Reshaping a nanobody against FlgA

The target is FlgA, the flagellar basal body P-ring formation protein from Rhodobacterales: MQRLVLLCLAAFLAAPPARAGTVVPARPIRGQSILTAGDLTLSDADTPGALSSIEEAVGKEAKVTLYTGRPILVNQIGEPALVERNQLVRMTYADGRLSITAEGRALDRAGVGEEVRVMNLTSRQVVTGQVTPRGGVMVAR

The starting binder is a nanobody, numbered sequentially along its chain: DVQLVESGGGLVQPGGSLRLSCAASESISSSRFLAWYRQGPGEQRELVAVINSGGLTDYADSVKGRFTISRDNAKNMVYLLMSNLRPEDTAVYYCNRRTNGPWGQGTQVTVSS

This is the structural model for those sequences.
Amino acid sequence: MQRLVLLCLAAFLAAPPARAGTVVPARPIRGQSILTAGDLTLSDADTPGALSSIEEAVGKEAKVTLYTGRPILVNQIGEPALVERNQLVRMTYADGRLSITAEGRALDRAGVGEEVRVMNLTSRQVVTGQVTPRGGVMVAR
Amino acid sequence: DVQLVESGGGLVQPGGSLRLSCAASESISSSRFLAWYRQGPGEQRELVAVINSGGLTDYADSVKGRFTISRDNAKNMVYLLMSNLRPEDTAVYYCNRRTNGPWGQGTQVTVSS
């Protein structure tokens, strides 16, 4: 009789994921570095806008230098750069049923899905687009 | 923040098809970026398809020609039509209008014989 009760209690102790903490660097992390699990730890702090999952941070790029023990804000990390500042990129616009392409120069460092400013090399117009999985820039009109 | 809820996942045989749906809690008509991501076991989350406000699309090389993203702004829906599915497409699929969180629970797709 007591053996069945003990088994039920042991099964109940199979813990779900712990409550979210705040992700902080375990050591200084330079800007443009790729985050690793060894760079990160959890703190009990509850900081608005802070990253709360180490798994979500691993493989992202630090956009600024991150300091040991300070909460990492979501806007301080992003996708690893796929487009570098001054890189030539293919820009694509939609114009009705047509897809129009042009050559541009990236004005920002950006990873896939992130916004990037691009100067059209022919018109010299600066527009904002999003970096595509294949390294181009899609421009919304 | 707009809440995005994924659905339509399931178990399918190789070569099969699924359509994933993503319901938004607010209007998506002004969203310049809508995307599907996936994360396989022990892997990093990967962007697989994107659609912008002008209807331009792009795809990861691993899914190009097999997956089609679309949006229905009137219904606040984003779709991913997946065809000719392969075991390596097994993952939790997420939709998002940003490259960072927050992320929904996603919808599991399992491709197995």

Every structure and outcome here comes from computational prediction, with nothing measured in a lab.

What happens when the nanobody's CDR2 takes both L56→T and D58→P? L56 rests against FlgA's T92, Y93, A94 and M138, while D58 hydrogen-bonds to T132 and touches P133 and R134. The pair is predicted to destabilize the complex severely, leaving no reliable binding mode. Threonine offers less hydrophobic surface than leucine, and proline lacks aspartate's polar group, so either could be responsible.

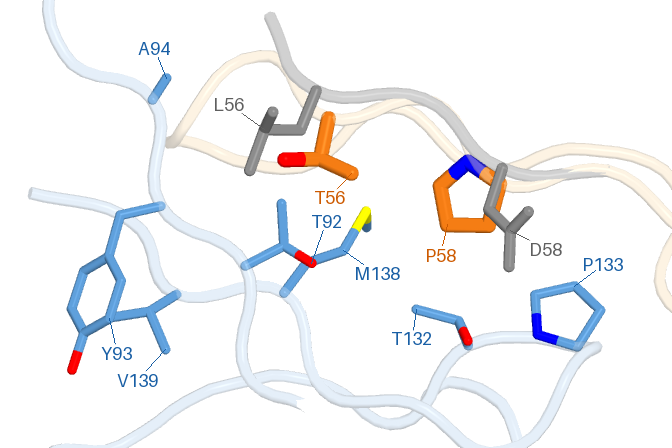
L56→T and D58→P, overlaid on the earlier pose near FlgA's T92, Y93, A94, T132, P133 and M138, with old side chains gray, new ones orange and target residues blue. Only one of the repeated predictions is pictured each time, with dashes for its possible hydrogen bonds; some don't hold up in repeat predictions, and the text doesn't count them.

How does L56→W fare together with T99→V? The first replaces that same leucine, and the second changes a CDR3 threonine lying against the target's E79 and G113. This mutant is also expected to hurt badly, and it finds no convincing placement. Tryptophan may be too bulky for the leucine's site, though the valine's share cannot be separated out.

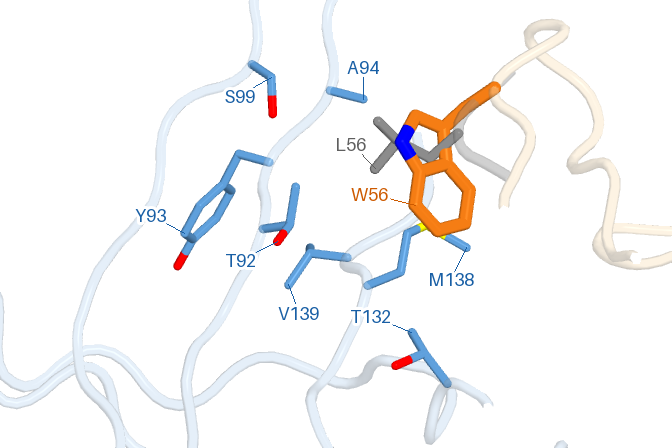
L56→W beside FlgA's T92, Y93, A94, S99 and M138.

What about S53→F, at a CDR2 serine that only grazes FlgA's A140? The substitution is predicted to be strongly destabilizing, and the nanobody's position becomes uncertain. The serine's slight contact does not explain so large a loss. Perhaps the loop has no room for a ring here.

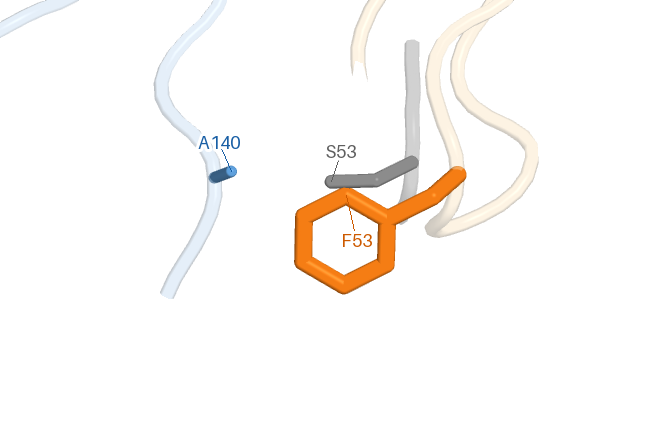
S53→F next to the target's A140.

Does R32→S matter? This CDR1 arginine just brushes the target's Q130 and A140. Predicted stability is about the same, and the starting design remains the baseline. Serine brushes the same residues, which suggests that the long, charged side chain contributes little at this stage.

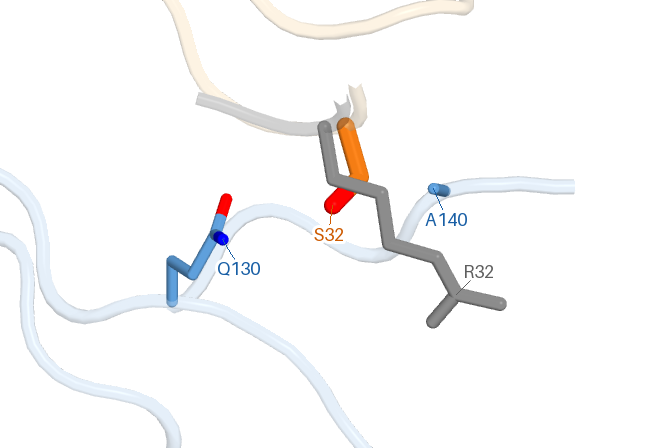
R32→S near FlgA's Q130 and A140.

What comes of combining F33→P with L56→V? F33, in CDR1, lays its ring against the target's G113 and Q130, and L56 covers the T92 to A94 strand and M138. Together the substitutions are expected to hurt a great deal, and no dependable complex emerges. Both shrink a hydrophobic contact, and proline also constrains the backbone, so the cause could lie with either.

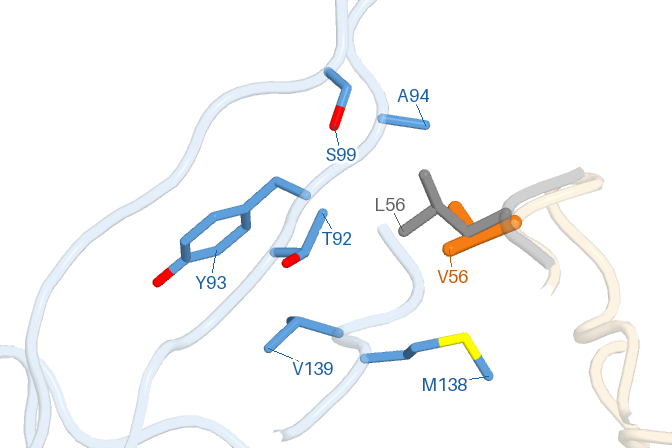
L56→V, overlaid on the earlier pose, with FlgA's T92, Y93, A94 and M138.

What does one extra carbon do in V50→I? The CDR2 valine sits against FlgA's P133 and M138. The change is predicted to stabilize the complex, and this mutant becomes the baseline. I50 stays on M138, while the nanobody's L47 picks up the target's V112 and its F33 lets go of G113. Isoleucine may settle this hydrophobic patch a little differently, although the contacts show no obvious net gain.

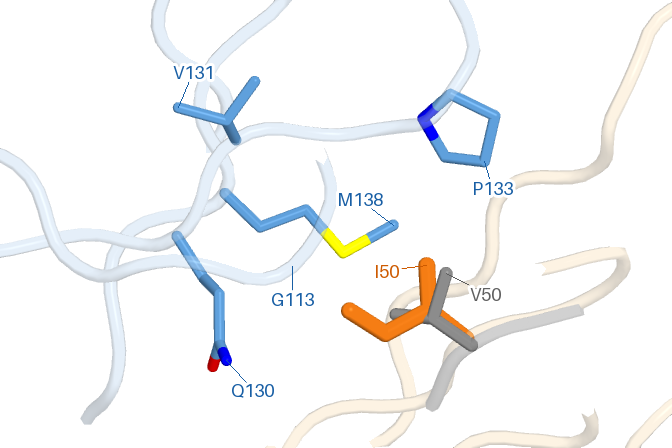
V50→I among the target's Q130, P133 and M138.

What if I50→V restores the valine while T99→R changes CDR3? I50 touches FlgA's M138, and T99 touches E79 and G113. The combination is expected to hurt substantially. R99 makes a salt bridge with the target's E79 but also approaches the positive charge of its K60. In CDR2, L56 loses A94, and D58 loses P133 and R134. The drop is larger than undoing the isoleucine should cause, so the arginine probably adds a cost of its own, despite the salt bridge.

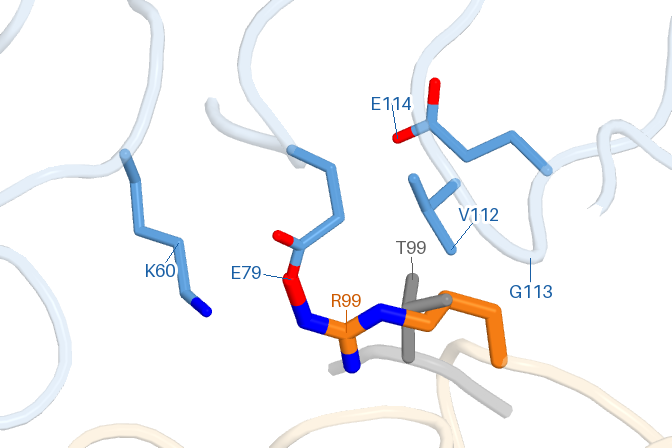
T99→R with FlgA's K60, E79 and G113.

How does the nanobody respond to F33→A with D58→Y? In the baseline, F33 leans on the target's Q130, and D58 hydrogen-bonds to T132 alongside P133 and R134. The prediction is a large destabilization, with no trustworthy arrangement of the two proteins. One substitution removes a ring and the other puts a ring in place of a compact polar group. Both are plausible causes.

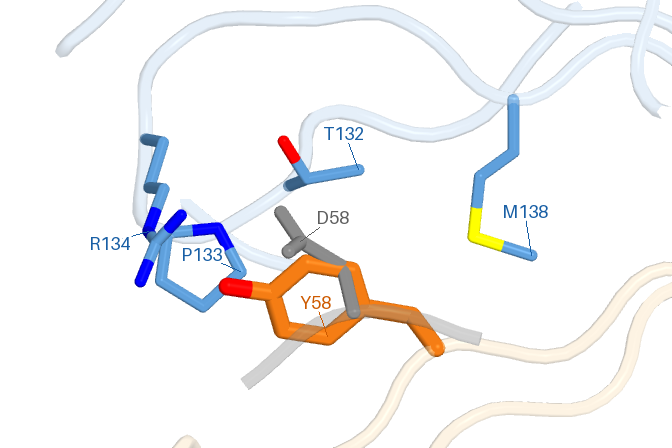
D58→Y beside the target's T132, P133 and R134.

What does T99→F do on its own, where the threonine meets FlgA's E79 and G113? It is expected to hurt. F99 keeps G113 and reaches E114 but gives up E79, and the nanobody's I50 comes away from M138. A large nonpolar ring is probably a poor match for this acidic surface and may nudge the rest of the interface.

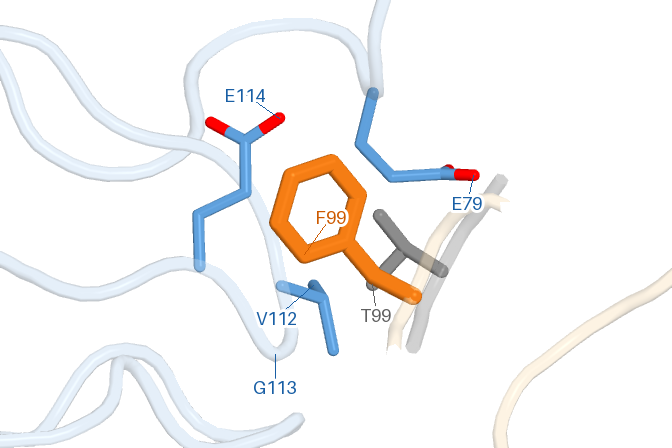
T99→F near FlgA's E79, G113 and E114.

Does S31→I make a difference, at a CDR1 position with no consistent target contact? It is predicted to be roughly neutral and is not kept. The isoleucine finds no lasting partner either. The nanobody's F33 gains FlgA's G129 and M138 while I50 loses M138, shifts that seem to balance out.

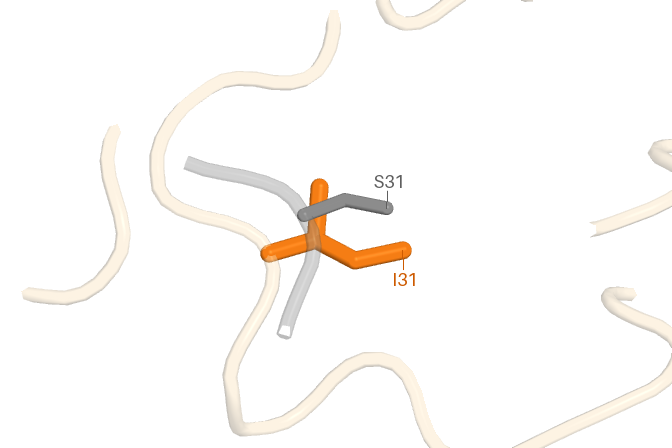
S31→I, with no target residue close enough to draw.

What follows from I50→W, replacing the isoleucine that rests on the target's M138? The mutant is predicted to destabilize the complex sharply, and no clear binding position survives. Valine and isoleucine both fit here, so the likely problem is size, with the indole ring holding the two surfaces apart.

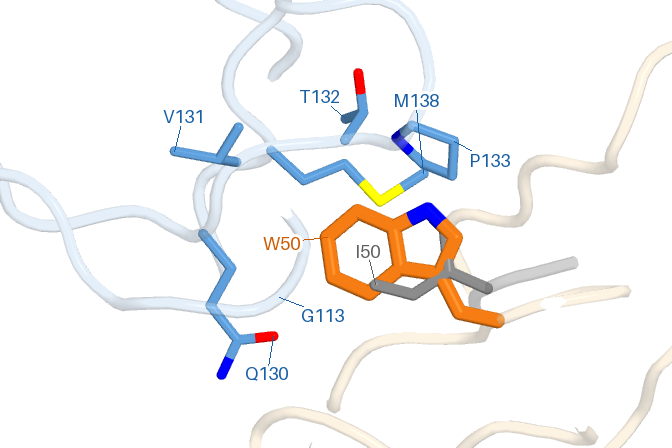
I50→W with the target's Q130, T132, P133 and M138.

What is the effect of N52→L? This CDR2 asparagine hydrogen-bonds to the backbone of FlgA's V139. The swap is expected to hurt. Leucine, which cannot make that bond, settles against Q130 and M138, and the whole nanobody shifts. Its R32 loses a salt bridge to the target's E115, F33 leaves Q130, and Q44 loses a hydrogen bond to the backbone of the target's V58. Its D1 also ends up near FlgA's similarly charged E55 and E56. The asparagine's bond probably helps hold the nanobody in register.

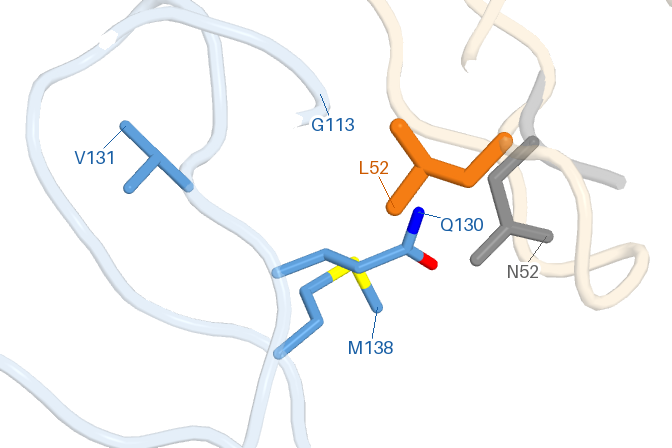
N52→L near FlgA's Q130 and M138, with the earlier binder overlaid on the new pose.

And G54→E, which gives a side chain to a CDR2 glycine that hardly reaches the target's A94? This is predicted to stabilize the complex, and it joins I50 in the baseline. E54 lies against FlgA's A140, although the nanobody's L56 loses contact with M138. The glutamate adds surface where there was little, and its negative charge may suit the neighboring R141 at the end of the target chain.

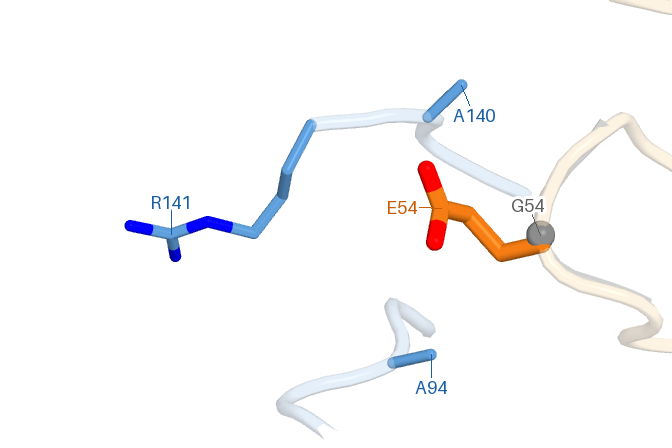
G54→E beside the target's A94, A140 and R141.

Where do I50→T and T99→P lead when made together? In the current baseline, I50 contacts FlgA's P133 and M138, and T99 contacts G113. The pair is expected to help, and both substitutions carry forward. T50 keeps M138 and adds a hydrogen bond to Q130, while P99 fits against E79, G113 and E114. In CDR1, R32 gains A140 and F33 gains G129 and M138, though CDR2's D58 slips off P133 and R134. Threonine brings a hydroxyl at about valine's size, and proline may stiffen CDR3 without adding bulk, but neither can be credited alone.

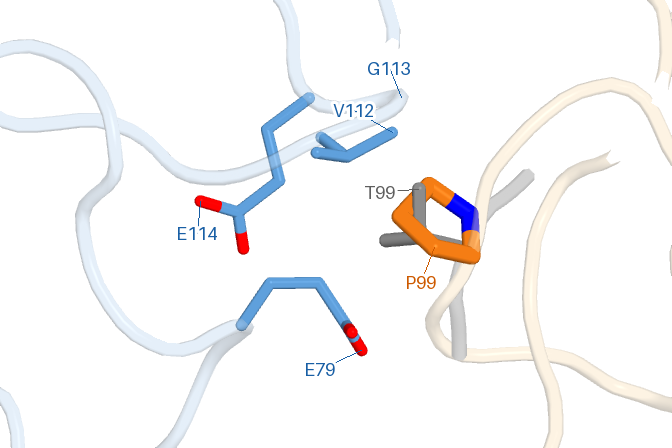
T99→P with FlgA's E79, G113 and E114.

What happens with L56→R alone? The leucine now spans the target's T92, Y93, A94, S99 and M138. The substitution is predicted to destabilize the complex greatly. R56 keeps Y93 and A94 and hydrogen-bonds to FlgA's S99, but it abandons T92 and M138. The nanobody's T50 also loses M138, and E54 loses A94. A new hydrogen bond apparently cannot replace leucine's hydrophobic fit, a reading consistent with the earlier paired mutants at this position.

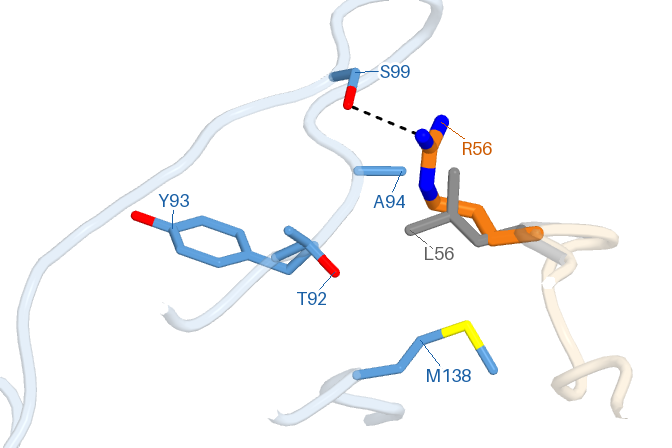
L56→R among the target's T92, Y93, A94, S99 and M138.

What does I51→A change, at a CDR2 residue that only skims FlgA's M138? It is expected to make little difference, and the baseline keeps its isoleucine. Alanine skims M138 in the same way, so this side chain probably contributes little to the interface.

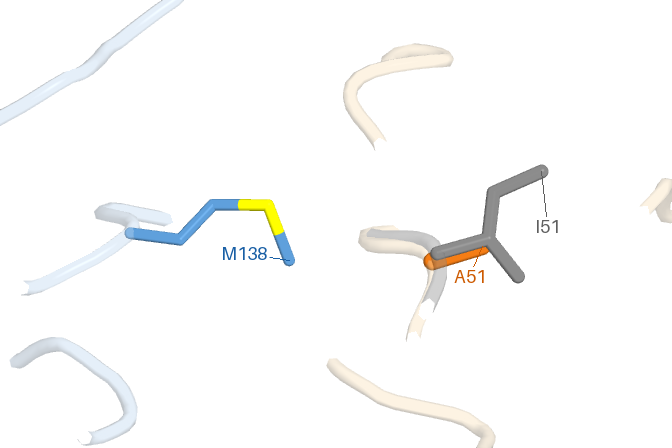
I51→A near FlgA's M138.

The best design differs from the start by V50→T, G54→E and T99→P. It is predicted to form a much more stable complex, with a confidently modelled interface. Its sequence is: DVQLVESGGGLVQPGGSLRLSCAASESISSSRFLAWYRQGPGEQRELVATINSEGLTDYADSVKGRFTISRDNAKNMVYLLMSNLRPEDTAVYYCNRRPNGPWGQGTQVTVSS

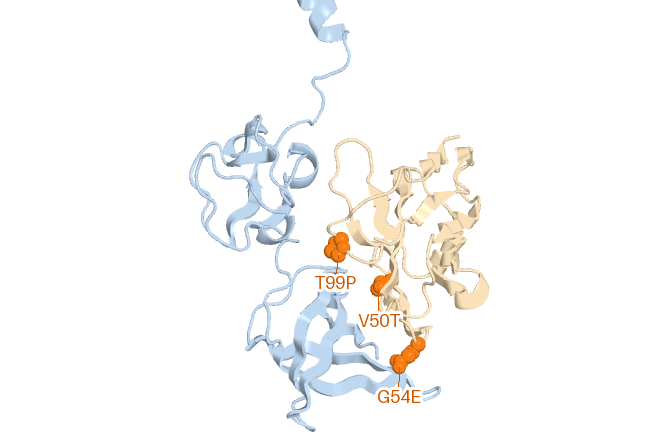
The final complex, with FlgA pale blue, the nanobody pale orange and the side chains that differ from the start as orange spheres.

The predictions favor a binder that gathers closely around FlgA's M138, using F33 from CDR1 and T50, N52 and L56 from CDR2. Position 56 appears to want leucine's size and hydrophobicity against the target's T92 to A94 strand. Position 50 suits a compact, branched side chain, with threonine also able to hydrogen-bond to the target's Q130. Position 52 favors asparagine for its bond to the target's V139 backbone. The nanobody's F33 ring and its D58 hydrogen bond to T132 look worth keeping, though both were changed only alongside other substitutions.

Around that center, the predictions favor an acid at nanobody position 54, which pairs with FlgA's R141 in the final model, and a compact residue such as proline at 99, against the target's E79, G113 and E114. The nanobody's R32, R45 and D61 form further modelled salt bridges with the target's E115, E56 and R134, respectively, although R32 was replaceable in the starting design. Nanobody positions 31 and 51 tolerated the changes tried. The choices to avoid, according to the predictions, are large aromatic rings at 50, 53 and 99, arginine at 56 and probably at 99, and trading the backbone hydrogen bond at 52 for hydrophobic contact.